# Side-chain swaps in a minibinder against a Pseudomonas cold-shock protein

The target was a cold-shock protein from Pseudomonas.

Target sequence: MAKITVNTSGNGTVISAYTSGAGGPYPTYSITVKPDDNSGDLSVSTPGDPRLKVGDKVSFTISDGAAGRLLGNVTKI

Starting minibinder sequence: QNSNSLPSEVSVIVEPEDEPDGITIVLDARLDKRRTTPTRATYRIEIYKYTRRGGRVRRRRIFVGYIIADNNSASVIRLATRTAVMFYNMYQ

Predicted structure:
């Protein structure tokens, strides 16, 4: 049996951005992106502030493998 | 789907599940805008074979060419994946 991983580049728009635990010692920054190709919304949470807001145009990577679809490298363009 | 949403790059990795040694296939695809139309997406591809044996890895480029799919990301990914799996099965 084979394990398959698919990595794609993508562009999209931030549709959600919020902070959990603001003001505490372990804030979490959550971002949801809608890909331009309508392949399905994706979210990521980071400990660092990505400085993204709803409406921002972004580039990103999607890694789709055993752990499911993982959004990464979200960058404002 | 519109062509503006095509990924500029796709890679597909096919490797043995739960085996330390064996053959891994990596297909790298890059959008070829000059050969892409509103109905057909063209990607230049390179396929690599990685052979792992006793901690040593050899890498060989086994194919250079093109794939042509319907102009949407799902079709591109499906074709790239099927192509990579075909090469993987060839080297079992």
């Amino acid at each position: 049996m084979a394990k398959i991983t698919v990595n794609t580049s993508g562009n999209g728009t931030v549709i959600s951005a919020y902070t959990s635990g603001a003001g505490g010692p372990y804030p979490t920054y959550s971002i949801t992106v809608k890909p331009d190709d309508n392949s399905g919304d994706l979210s990521v949470s980071t400990p660092g502030d990505p400085r993204l807001k709803v409406g921002d145009k972004v580039s990103f990577t999607i890694s789709d493998g055993a752990a499911g679809r993982l959004l990464g490298n979200v960058t404002k363009i | 789907q519109n062509s503006n949403s095509l990924p500029s790059e796709v890679s597909v990795i096919v490797e043995p599940e739960d085996e330390p040694d064996g053959i891994t296939i990596v297909l790298d695809a890059r959008l070829d805008k000059r050969r892409t139309t509103p109905t057909r997406a063209t990607y230049r591809i390179e396929i690599y074979k990685y052979t792992r044996r006793g901690g040593r890895v050899r890498r060989r480029r086994i194919f250079v060419g093109y794939i042509i799919a319907d102009n949407n990301s799902a079709s591109v990914i499906r074709l790239a994946t099927r192509t990579a799996v075909m090469f993987y099965n060839m080297y079992q």

All structures and binding effects described here were predicted by computation, and none was measured at the bench.

## The binder's first strand

The first candidate, Glu15→Lys in the binder's first strand, was predicted to be tolerated. Glu15 had rested against target Lys3 and formed a salt bridge with it, whereas lysine kept only the backbone hydrogen bonding. Binder Glu17 gained contact with Lys3, and side-chain hydrogen bonds to target Asn7 and Asp37 disappeared elsewhere. The salt bridge seemed dispensable, but with nothing gained overall, the starting design stayed.

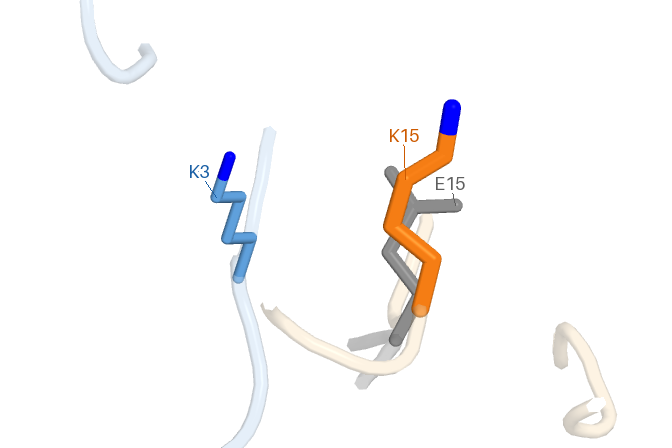
Glu15→Lys beside target Lys3, with the old side chain in gray, the new one in orange and the target residue in blue. Dashes in these pictures mark polar contacts in a single prediction; the text goes by what most predictions agree on, which may be fewer bonds.

Glu9→Phe, near the start of that strand, was predicted to boost binding. Both residues made backbone hydrogen bonds with target Ser9, but the ring also lay against target Thr8 and Ser9. Covering that surface probably outweighed the loss of binder Ser11's side-chain hydrogen bond to target Asn7. This became the best design so far.

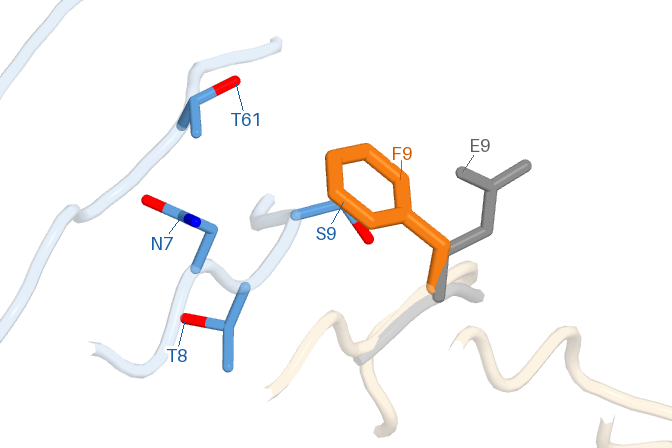
Glu9→Phe with target Asn7, Thr8, Ser9 and Thr61.

Next door, Val10→Leu left predicted binding about the same. Leucine sat against target Thr8 as valine had. Binder Ser11 regained its bond to target Asn7, while binder Ser5 and Phe9 lost contact with target Asp37 and Thr8, respectively. These shifts may have cancelled out, and Val10 was kept.

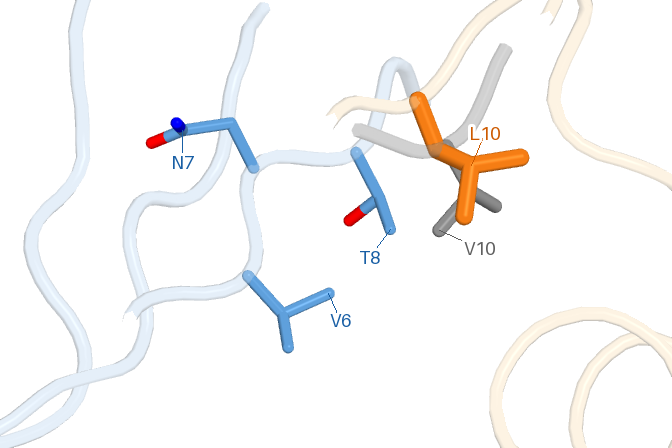
Val10→Leu with target Val6, Asn7 and Thr8.

The calculation strongly disfavored Ser11→Leu. Serine had paired its backbone with target Asn7, but this candidate could not be placed reliably on the target, so its contacts were unknown. A bulky, greasy side chain may have been a poor neighbor for the asparagine's polar amide. The swap was dropped.

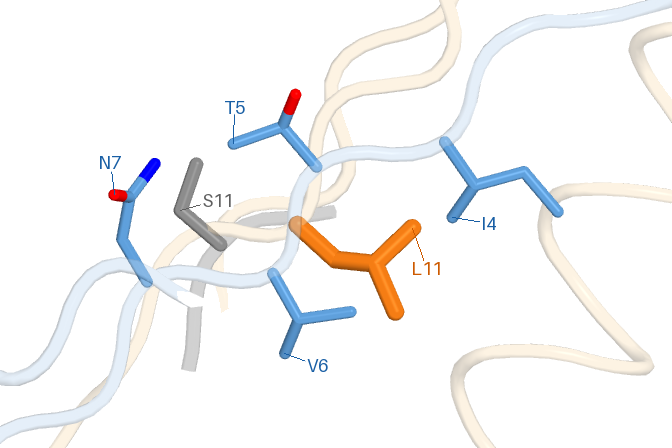
Ser11→Leu laid onto the earlier design's pose, with target Ile4, Thr5, Val6 and Asn7.

## The helix and the N-terminal loop

Val85→Ala, in the binder's helix, was predicted to be neutral. Valine only grazed target Ile4 in the best design so far, and alanine made no consistent contact, so there was apparently little to lose. Val85 stayed.

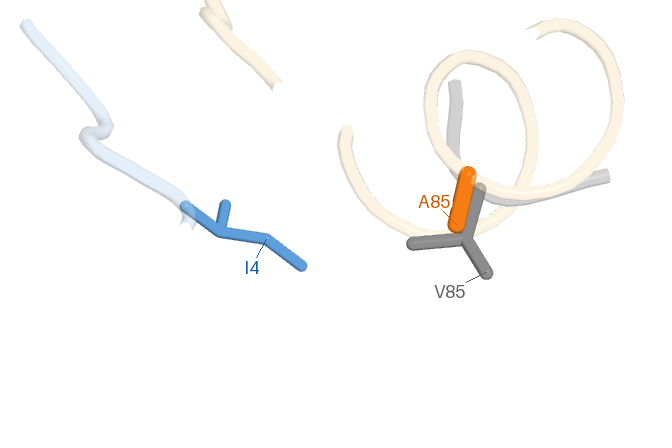
Val85→Ala with target Ile4.

One helical turn along, Tyr88→Leu was predicted to diminish binding. Tyrosine had leaned on target Ala2, which leucine hardly reached. A new contact between binder Ile77 and target Val6 did not compensate, suggesting that the ring's reach and broad face were useful. Tyr88 was retained.

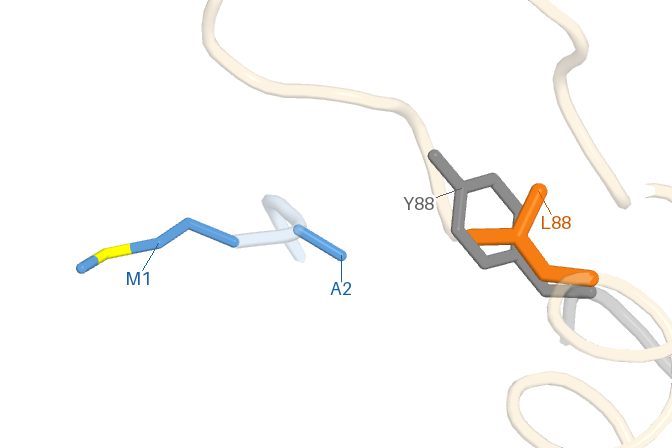
Tyr88→Leu with target Met1 and Ala2.

Asn4→Phe, in the binder's N-terminal loop, made little difference to the calculation. Asparagine had brushed target Asn11 and Asp36, and phenylalanine found no lasting partner. An aromatic ring generally needs a surface to settle on before it can help, and this one was not adopted.

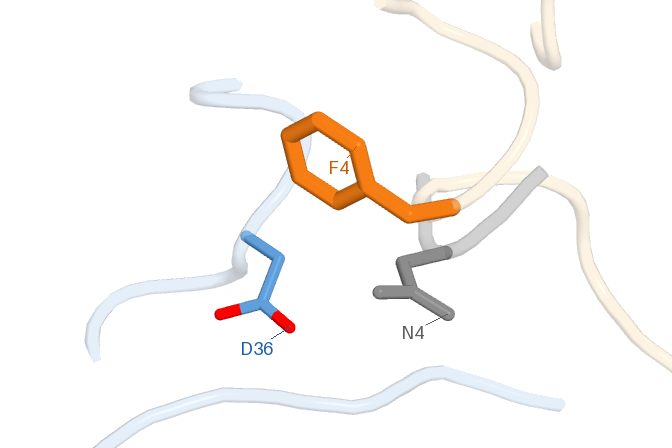
Asn4→Phe with target Asp36.

## The paired strands and their flanking loops

Glu15→Lys came up again, now with Phe9 present, and was again predicted to be tolerated. The salt bridge and side-chain packing with target Lys3 vanished while the backbone pairing held. Lysine may be flexible enough to turn its charge away from a like-charged neighbor. Glu15 remained.

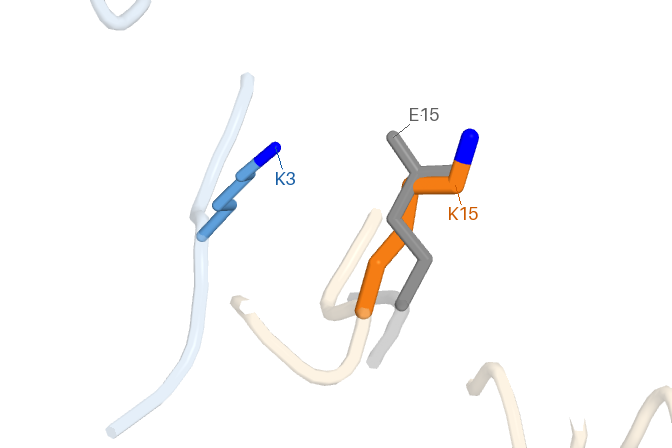
Glu15→Lys in the Phe9 design, with target Lys3.

Ser11→His was predicted to be advantageous. Serine had held target Asn7 through the backbone alone, and histidine kept that pairing while adding a side-chain hydrogen bond. Its longer polar side chain probably reached the amide more readily, offering a bond that leucine could not. The best design so far now carried Phe9 and His11.

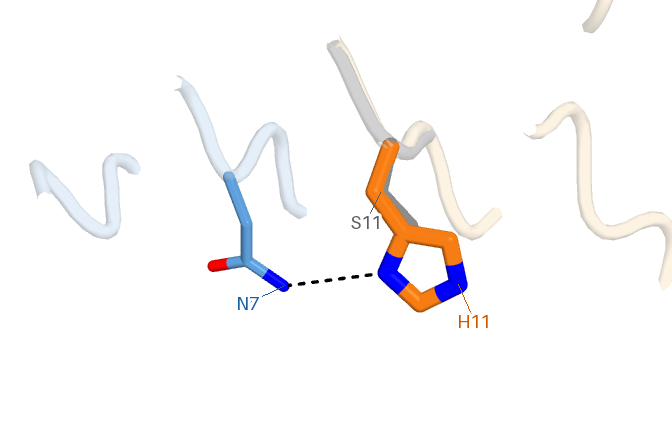
Ser11→His with target Asn7.

In the loop after the strand, Glu17→Asp was predicted to have little effect. Either residue hydrogen-bonded to target Met1 backbone to backbone, which presumably made a shorter side chain unimportant. The swap was not carried forward.

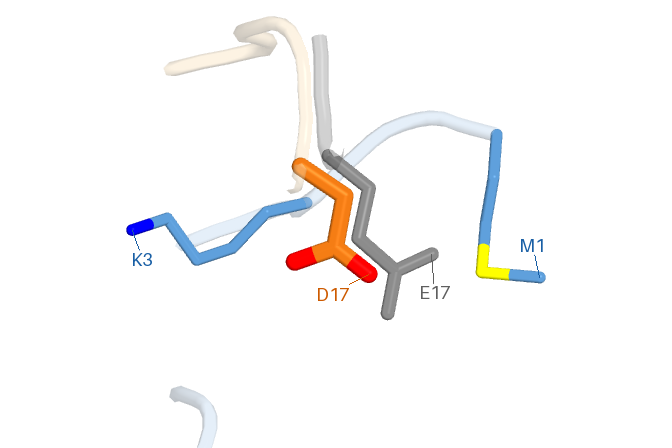
Glu17→Asp with target Met1 and Lys3.

In the loop before the strand, Ser5→Asn was neither favored nor disfavored by the calculation. Asparagine nestled against target Asp36 and Asp37 just as serine had. Both small polar residues seemed to suit this acidic loop, and Ser5 stayed.

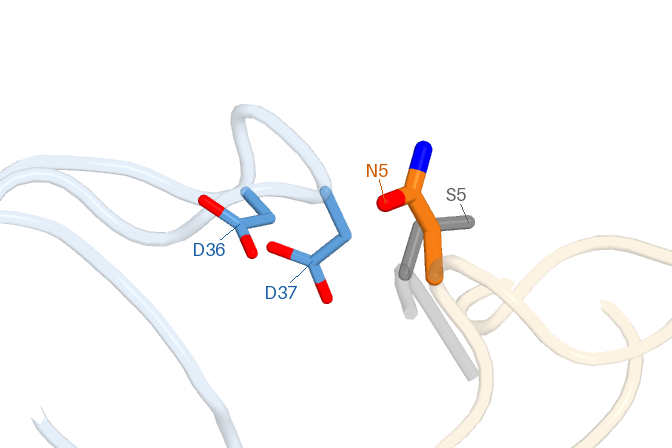
Ser5→Asn with target Asp36 and Asp37.

Back on the strand, Val10→Ser was predicted to diminish binding sharply. Valine's close fit against target Thr8 gave way to glancing contacts with target Val6, Asn7 and Thr8. Since leucine had been tolerated, the position probably needed nonpolar bulk more than one exact shape. Val10 was kept.

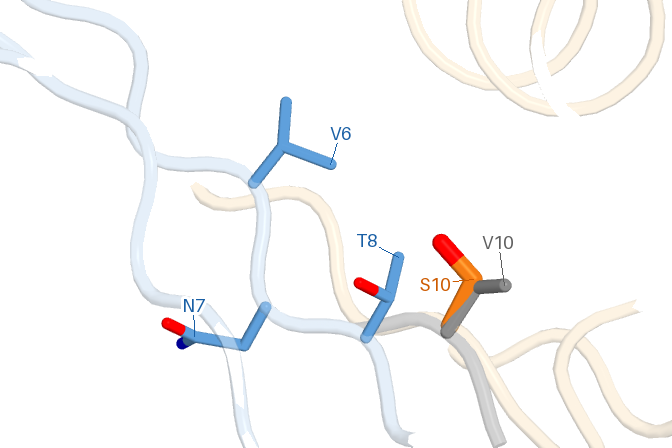
Val10→Ser with target Val6, Asn7 and Thr8.

Ile13→Val, farther along the strand, was predicted to be tolerated. Both β-branched residues suit a strand, and both met target Thr5 through backbone hydrogen bonding alone. Isoleucine's extra carbon appeared to matter little, and the best design so far was unchanged.

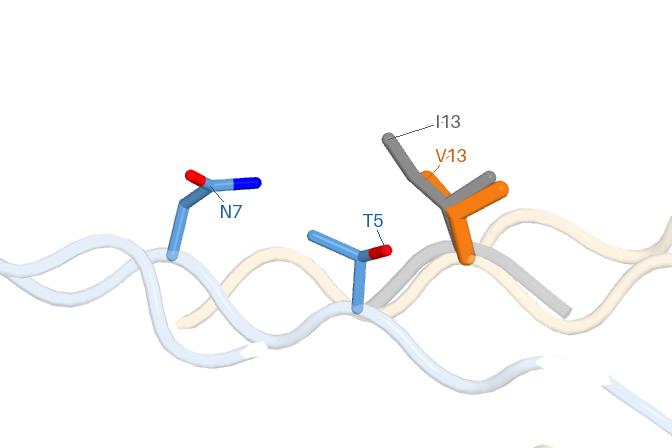
Ile13→Val with target Thr5 and Asn7.

## Helix and strand along the target's edge

The helix swap Ser73→Tyr was predicted to be severely damaging. Serine had fitted against target Asp37 and hydrogen-bonded to it. Tyrosine gave up both interactions and bonded to target Thr8 instead, while binder Phe9 gained contact with target Asn7. The ring was probably too large to put its hydroxyl where serine's had been, and the candidate was set aside.

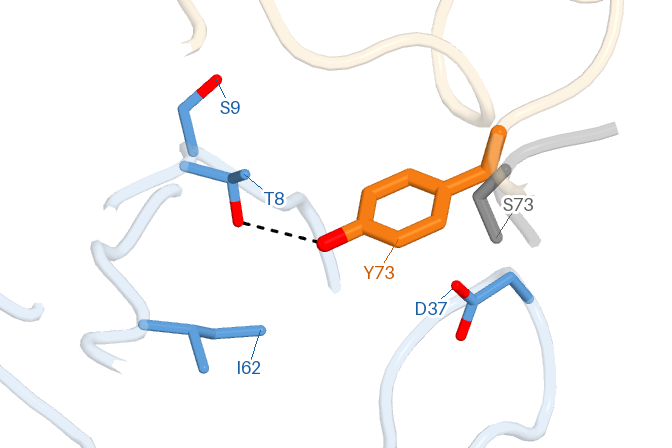
Ser73→Tyr with target Thr8, Ser9, Asp37 and Ile62.

On the strand, Ile13→Met left predicted binding essentially unchanged. The backbone pairing with target Thr5 survived with an unbranched side chain, so β-branching did not seem necessary here. Ile13 stayed.

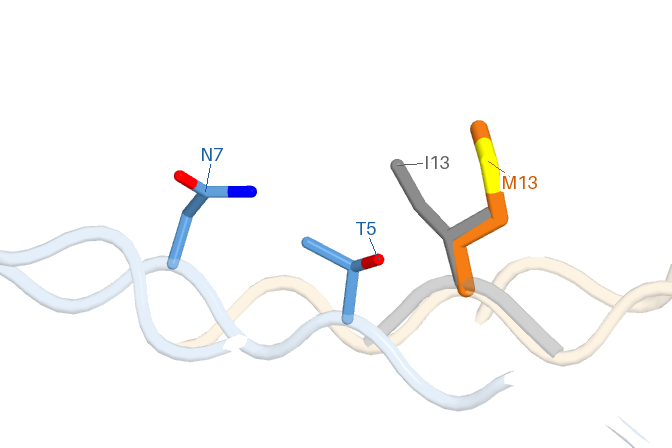
Ile13→Met with target Thr5 and Asn7.

Phe9→Ile was heavily disfavored by the calculation. Isoleucine preserved the backbone bonds to target Ser9 but lost the ring's packing against target Thr8 and Ser9. Binder Ser73 also lost its hydrogen bond and close fit with target Asp37, suggesting that the disturbance spread to the helix. Phe9 was retained.

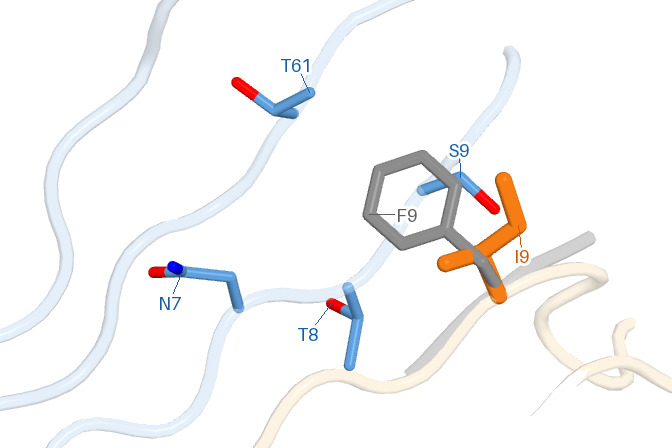
Phe9→Ile with target Asn7, Thr8, Ser9 and Thr61.

Glu15→Ile was predicted to diminish binding. The salt bridge and side-chain packing with target Lys3 went, leaving the backbone pairing. Lysine had lost the same interactions without penalty, so the contacts did not explain this result. Perhaps the position preferred a long, flexible, polar side chain of either charge. Glu15 stayed.

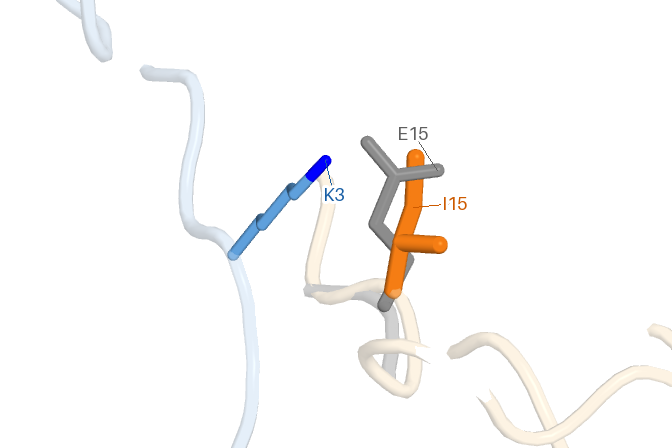
Glu15→Ile with target Lys3.

Phe9→Leu was predicted to be highly damaging. Like isoleucine, leucine kept the backbone bonds but no longer covered target Thr8 and Ser9, and binder Ser73 lost its packing against target Asp37. Hydrophobicity alone was apparently insufficient, which pointed to the ring's size or flat shape. The swap was dropped.

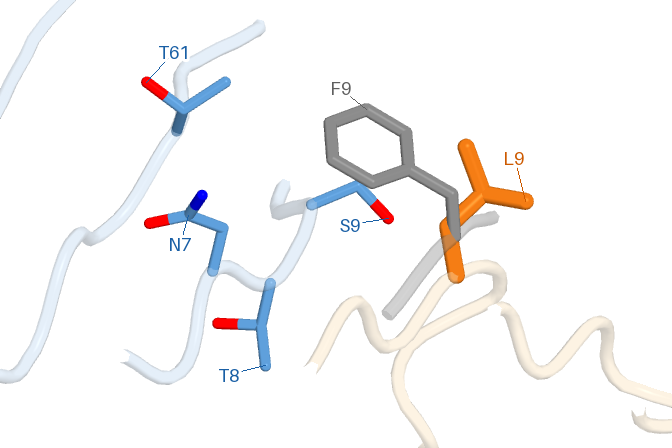
Phe9→Leu with target Asn7, Thr8, Ser9 and Thr61.

## The interface as a whole

The best design overall carried Glu9→Phe/Ser11→His. It was predicted to bind far better than the starting design, and its interface was modelled with confidence.

Final sequence: QNSNSLPSFVHVIVEPEDEPDGITIVLDARLDKRRTTPTRATYRIEIYKYTRRGGRVRRRRIFVGYIIADNNSASVIRLATRTAVMFYNMYQ

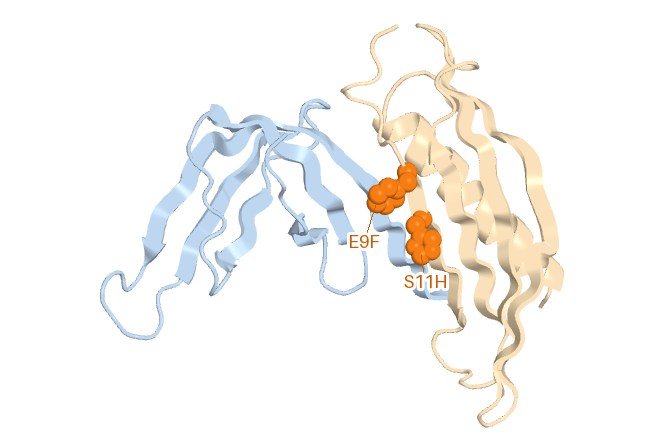
The final complex, with the target in pale blue, the binder in pale orange and the Glu9→Phe/Ser11→His side chains as orange spheres.

The predictions favored a binder that paired its backbone with the target's N-terminal stretch, with binder positions 9, 11, 13, 15 and 17 meeting target Ser9, Asn7, Thr5, Lys3 and Met1, respectively. Side chains mattered most around target Asn7, Thr8, Ser9 and Asp37. There the binder did best with an aromatic ring at 9, nonpolar bulk at 10, a hydrogen-bonding histidine at 11 and a small serine at 73.

Toward the target's N-terminus, the calculation preferred tyrosine to leucine at binder position 88, and glutamate or lysine to isoleucine at 15. Binder Ser8, Val12, Val14 and Ile77 also met the target but were never varied, while positions 4, 5, 13, 17 and 85 accepted the few swaps tried. The binder swaps to avoid most, by these predictions, were an aliphatic residue in place of the ring at 9, a small polar residue at 10, a greasy one at 11 and a bulky one at 73.